Tuning a minibinder against a DUF721 protein

A tryptophan on a helix, with threonine, alanine and glutamine close by, is the landmark of this site on a DUF721 domain-containing protein from Actinomycetes. Facing it is a two-helix minibinder of 64 residues.

Target sequence: MANGRVFGQWSTLVGAEIAEHAQPMSLNNGELTVRASSTAWATQLRLLQRQLLARIAAGVGHGVVTRMRIQGPTAPSWRKGPKHIPGRGPRDTYG

Starting binder: SAQERIEREIRRAAEPLQRPGNRIGRALRRLGVSKEGQAAVSALPFRLSMRYLESLERRLRAAQ

Predicted structure:
Amino acid sequence: MANGRVFGQWSTLVGAEIAEHAQPMSLNNGELTVRASSTAWATQLRLLQRQLLARIAAGVGHGVVTRMRIQGPTAPSWRKGPKHIPGRGPRDTYG
Amino acid sequence: SAQERIEREIRRAAEPLQRPGNRIGRALRRLGVSKEGQAAVSALPFRLSMRYLESLERRLRAAQ
């Protein structure tokens, strides 16, 4: 199936720089879902969608990926700054 | 939300970098030349744009 070629060739299709900051998550009905590592990357990838789709088509064939959905990072609560619980001292990572 | 606000600000900063005729926009369109190795040299304006946008994102989060 063509899905494996997109995932297996991702770095070649989009380039090493983009591949370090964006991962393909799924490909269904021609829609490729990609997760970006930051909001800055998600925004730029959304603006580059036409160019990325053209690159992918050149590498794995026309019609395999016809649109992209770019997701930003999941923002876990620990990313908002130090998390602490009143009365807790040395460790705040117990979930 | 704070995330939606950050997304809006990053988009505003990023859109001018993509305009046709802009030097950075030209470099972004050439991302597909990885076969030739020229993409690394030609991608410098793209890398600078990403460093700028990531720095802006960090500043916006810090200001919350």

All structures and shifts in binding described here come from computation, and none has been checked by experiment. Each round mutates the working design, meaning the best binder so far, and is judged against it.

Round 1. What does E57K do in the binder's second helix? Prediction: it is far inferior by the score. Binder E57 hydrogen-bonds to target T39 and to the backbone of T39 and A40. Lysine cannot accept such bonds, which may explain why the variant finds no reliable pose.

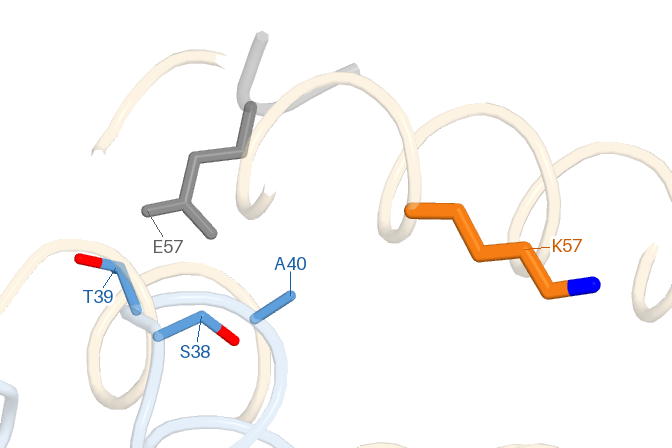
E57K laid onto the earlier pose, with the old side chain gray, the new one orange and target S38, T39 and A40 blue. Dashes in these pictures mark polar contacts in a single prediction; a bond that most other predictions lack is treated as absent in the text.

Round 2. How does E57Q fare? Prediction: it is expected to impair binding severely. Again no dependable pose emerges. Glutamine keeps glutamate's size but lacks its charge, suggesting that the backbone NH groups at the start of this target helix favor a carboxylate.

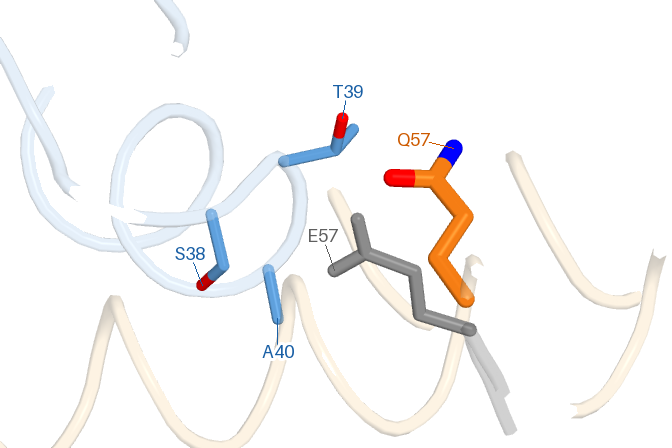
E57Q laid onto the earlier pose beside target S38, T39 and A40.

Round 3. What follows from I10W in the first helix? Prediction: the variant is far inferior by the score. Binder I10 nestles against target T39, A40 and T43. With tryptophan the binder cannot be placed confidently, perhaps because the ring is too bulky.

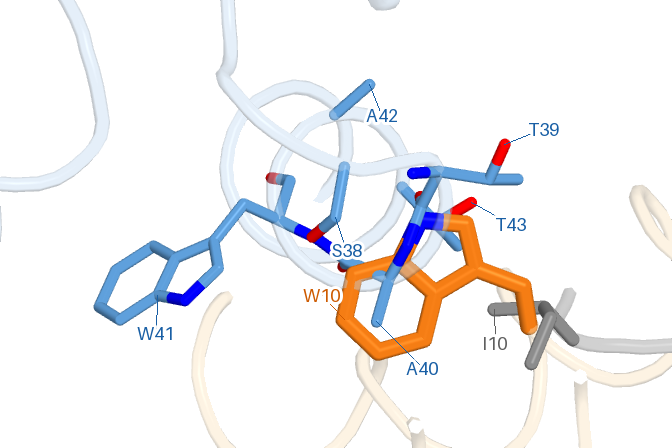
I10W laid onto the earlier pose near target T39, A40 and T43.

Round 4. What about A27S+K35E, one in each helix? Prediction: the pair is superior by the score and joins the working design. Neither position holds a steady target contact before or after. Elsewhere, binder L28 gains contact with target L52, binder L31 with target I18, and binder S49 hydrogen-bonds to target Q44. The effect may be indirect, and neither mutation can be credited alone.

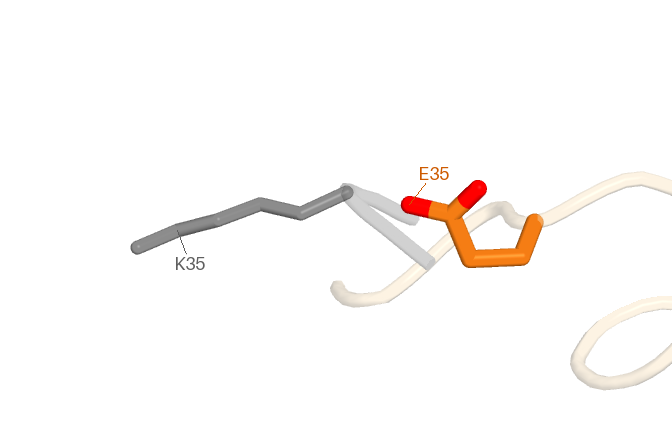
K35E with the old binder laid onto the new pose and no target residue close enough to draw.

Round 5. How does S42A fare in the second helix? Prediction: it is expected to impair binding and is dropped. Neither side chain steadily reaches the target. Target Q44 trades contact with binder F46 for binder L53, which does not clearly explain the result.

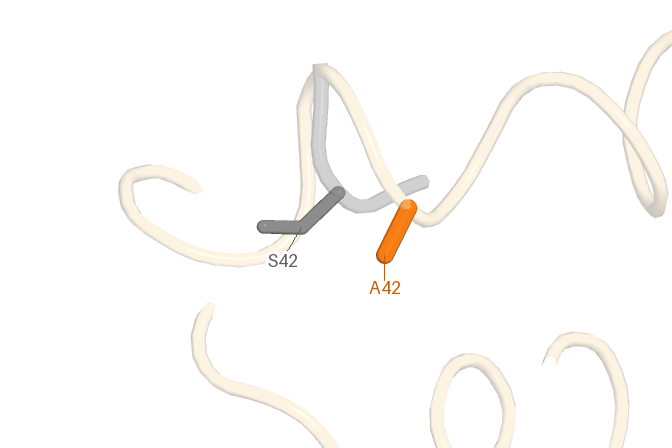
S42A, with no target residue near enough to show.

Round 6. What happens with R29H+E54Q? Prediction: this pair is far inferior by the score. In the first helix, binder R29 makes a backbone hydrogen bond with target R55, whereas H29 only grazes target Q51. In the second, binder E54 lies against target W41 and hydrogen-bonds to it, whereas Q54 merely brushes target S38, A40 and W41. The pose also shifts, and either lost bond could contribute.

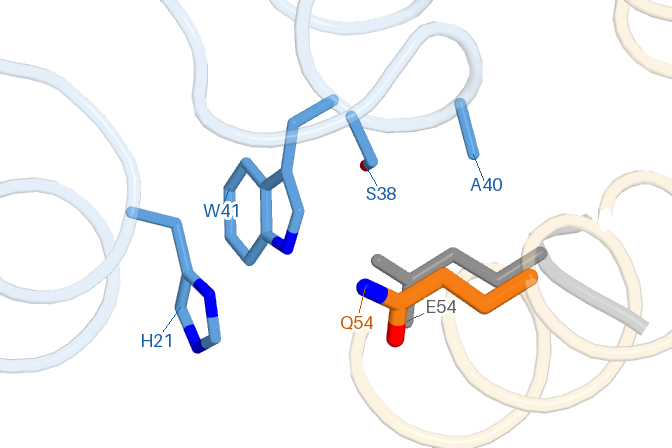
E54Q beside target H21, S38, A40 and W41.

Round 7. What does Q3N do in the first helix? Prediction: it is inferior by the score. Binder Q3 hydrogen-bonds to target T39, while N3 has no lasting contact. Asparagine offers the same amide on a shorter chain and probably cannot reach.

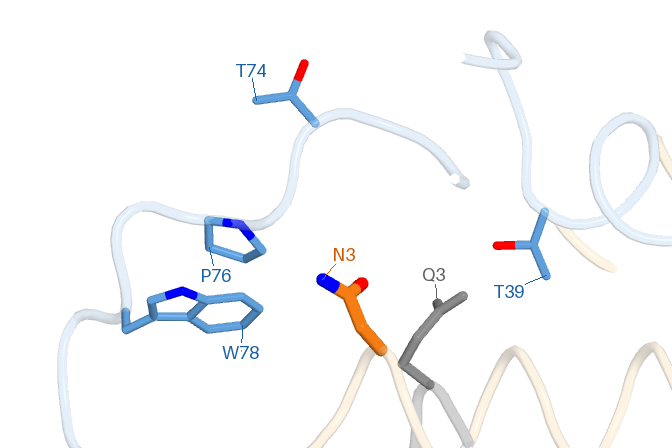
Q3N with target T39, T74, P76 and W78.

Round 8. What comes of G25K+M50I? Prediction: together they are expected to impair binding greatly. Binder G25, in the first helix, skims target L48 and Q51, and binder M50, in the second, rests against target A40, W41 and Q44. The variant has no trustworthy pose. Lysine may crowd the interface, or branched isoleucine may fit less well than flexible methionine.

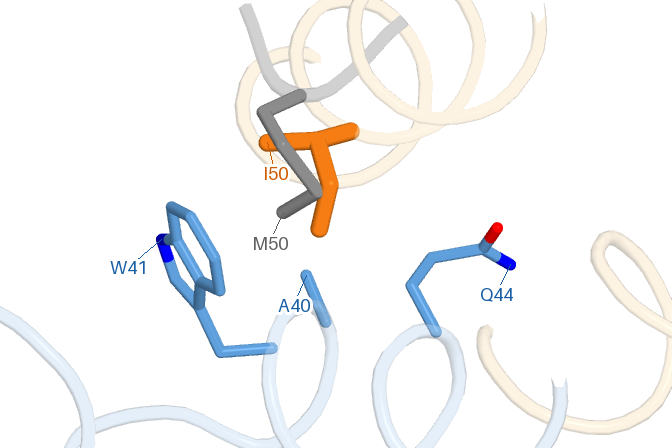
M50I with target A40, W41 and Q44.

Round 9. How does Q3L compare? Prediction: by the score, it is inferior. Leucine cannot make glutamine's hydrogen bond to target T39 and finds no steady contact instead. Together with Q3N, this suggests that the position needs both length and a polar tip.

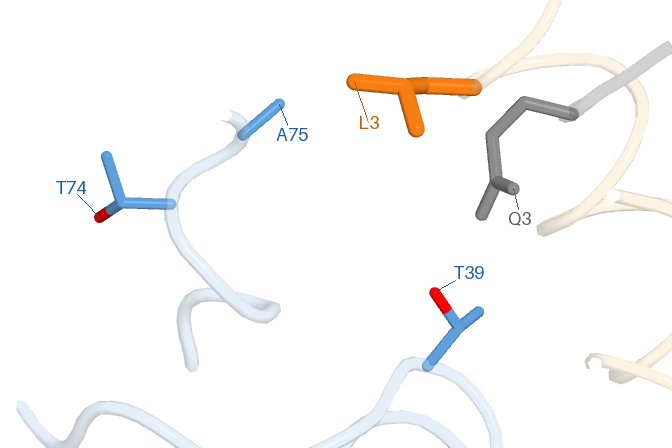
Q3L with target T39, T74 and A75.

Round 10. What does P45Y do in the second helix? Prediction: it is expected to improve binding and is carried forward. Neither residue steadily touches the target, and binder Q18 and L28 lose contact with target L48, the latter with target L52 too. The contacts do not explain the gain. Proline lacks a backbone NH, so replacing it may steady the helix.

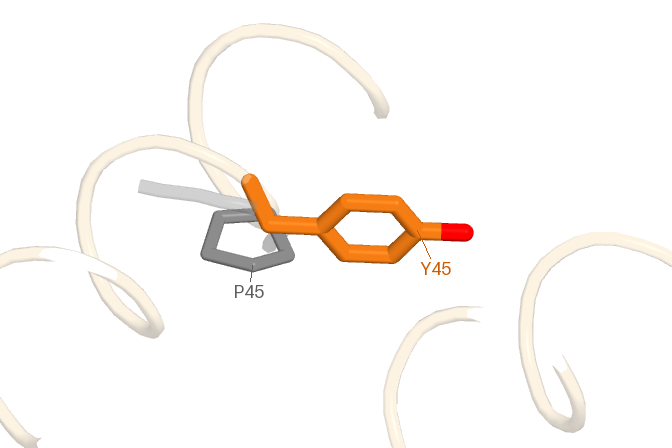
P45Y, with no target residue within drawing range.

Round 11. What about P16A in the first helix? Prediction: it is superior by the score and enters the working design. This position also lacks steady target contact in both forms. Binder R11 gains contact with target L47, while binder I10 lets go of target T39, and binder Q18 of target Q44 and L47. Alanine's strong preference for helices is a plausible explanation.

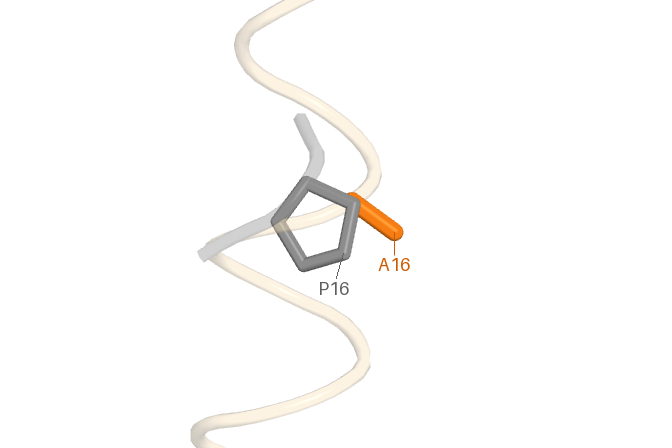
P16A, with no target residue close enough to appear.

Round 12. How does S1N fare at the binder's looped end? Prediction: it is about level by the score, so the working design stands. Neither polar side chain engages the target steadily, consistent with little effect.

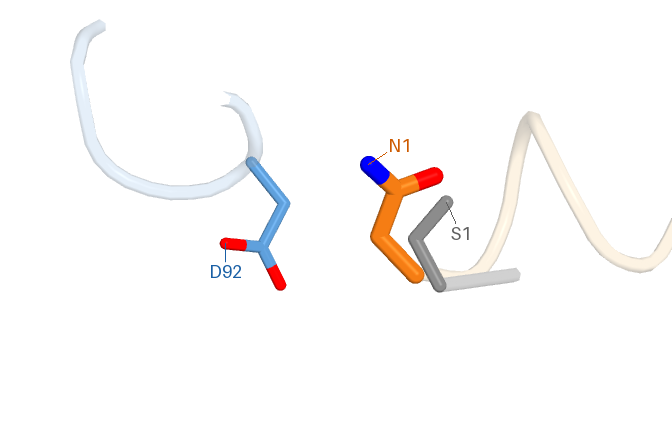
S1N with target D92.

Round 13. What follows from A14N in the first helix? Prediction: it is expected to impair binding sharply. Binder A14 lightly touches target T43, Q44 and L47. N14 hydrogen-bonds to target Q44 and leans on L47, while binder R11 loses its contact with that leucine. Fitting a larger, polar group here may cost more than the new bond returns.

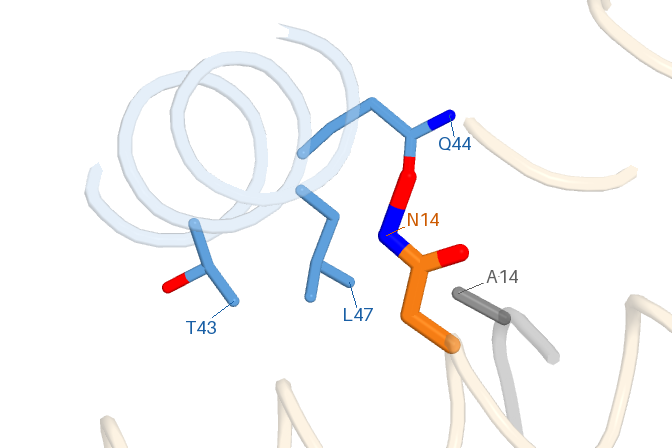
A14N beside target T43, Q44 and L47.

Round 14. What happens with A14G+M50I? Prediction: the combination is far inferior by the score. Binder G14 keeps alanine's faint contacts, and binder I50 retains target W41 and Q44 but loses A40. Among other shifts, binder Q3 loses its bond to target T39, and binder I10 moves from target A40 and T43 to T39. Glycine may loosen the helix, or isoleucine may fit poorly. Since M50I is not tested alone, its share is unknown.

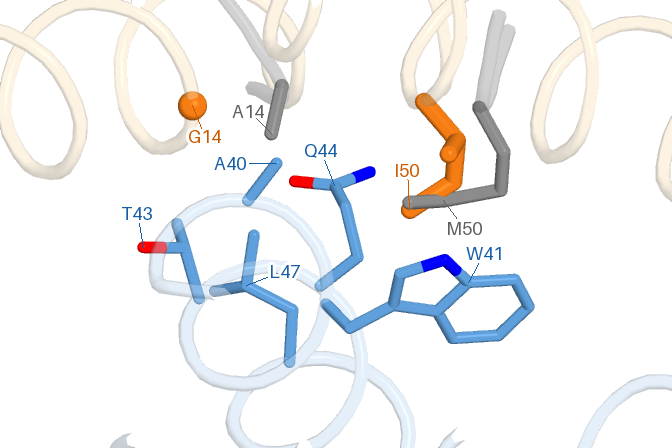
A14G+M50I with target A40, W41, T43, Q44 and L47.

Round 15. What does S49T do in the second helix? Prediction: binding is expected to stay about the same, and the mutation is not kept. Both small hydroxyl side chains just graze target Q44, so the extra methyl seems tolerated, although binder E7 loses contact with target T39.

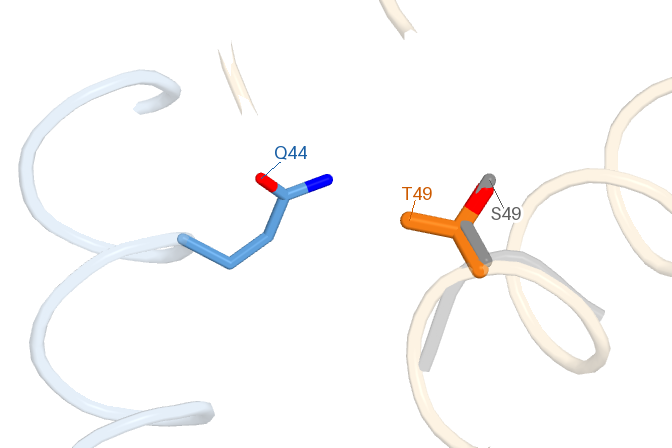
S49T beside target Q44.

Round 16. How does I10G+F46Y compare? Prediction: it is expected to impair binding heavily. Binder I10 covers target A40 and T43, and binder F46, in the second helix, sits among target I18, W41, Q44 and L48. No convincing pose is found for the variant. Glycine removes a hydrophobic side chain and tyrosine brings a hydroxyl to a largely nonpolar patch, so either could be responsible.

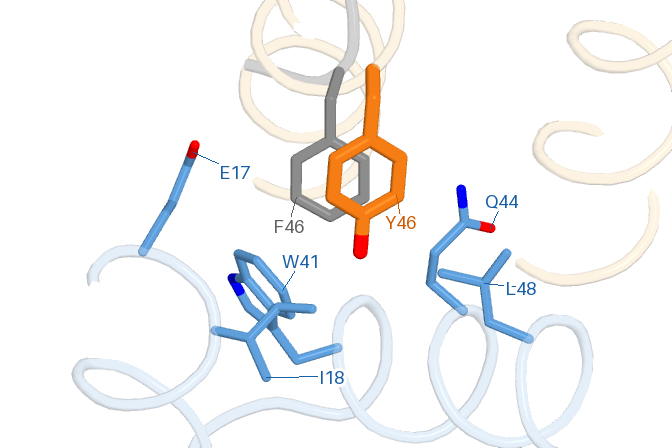
F46Y with target E17, I18, W41, Q44 and L48.

The best design overall carries P16A+A27S+K35E+P45Y. It is far superior to the start by the score, and its interface is modelled with confidence.

Final binder: SAQERIEREIRRAAEALQRPGNRIGRSLRRLGVSEEGQAAVSALYFRLSMRYLESLERRLRAAQ

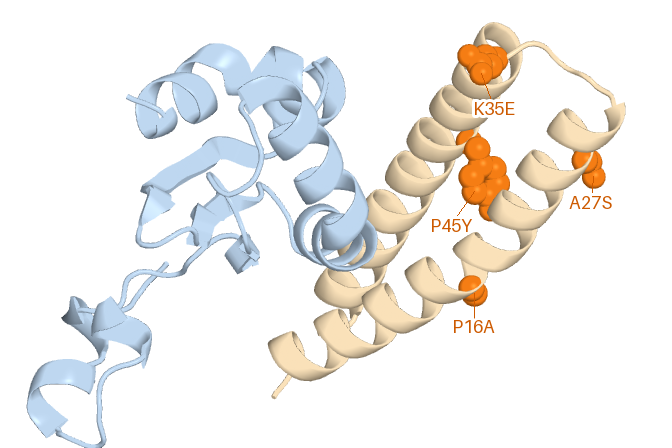
The final complex, with the target pale blue, the binder pale orange and the side chains that differ from the start as orange spheres.

The predictions favor a binder that surrounds target T39 with polar side chains. The clearest needs are a carboxylate at binder position 57 and a long polar residue such as glutamine at 3, with binder E7 and R61 also meeting that threonine. Around target W41, the modelled interface uses the binder's aromatic F46, flexible M50 and hydrogen-bonding E54, though these are changed only in pairs. A medium hydrophobic residue at binder position 10 appears to suit target A40 and T43, and alanine suits binder position 14. At the edges, binder R11 and E15 lie against target L47, and binder R47 against target E17.

The predicted gains all come from positions without steady target contact, including two helical prolines. The predictions therefore favor keeping the contact residues and refining the helices that carry them. They disfavor removing or reversing the charge at binder position 57, a shorter or nonpolar side chain at 3, a bulky ring at 10 and a larger polar group at 14.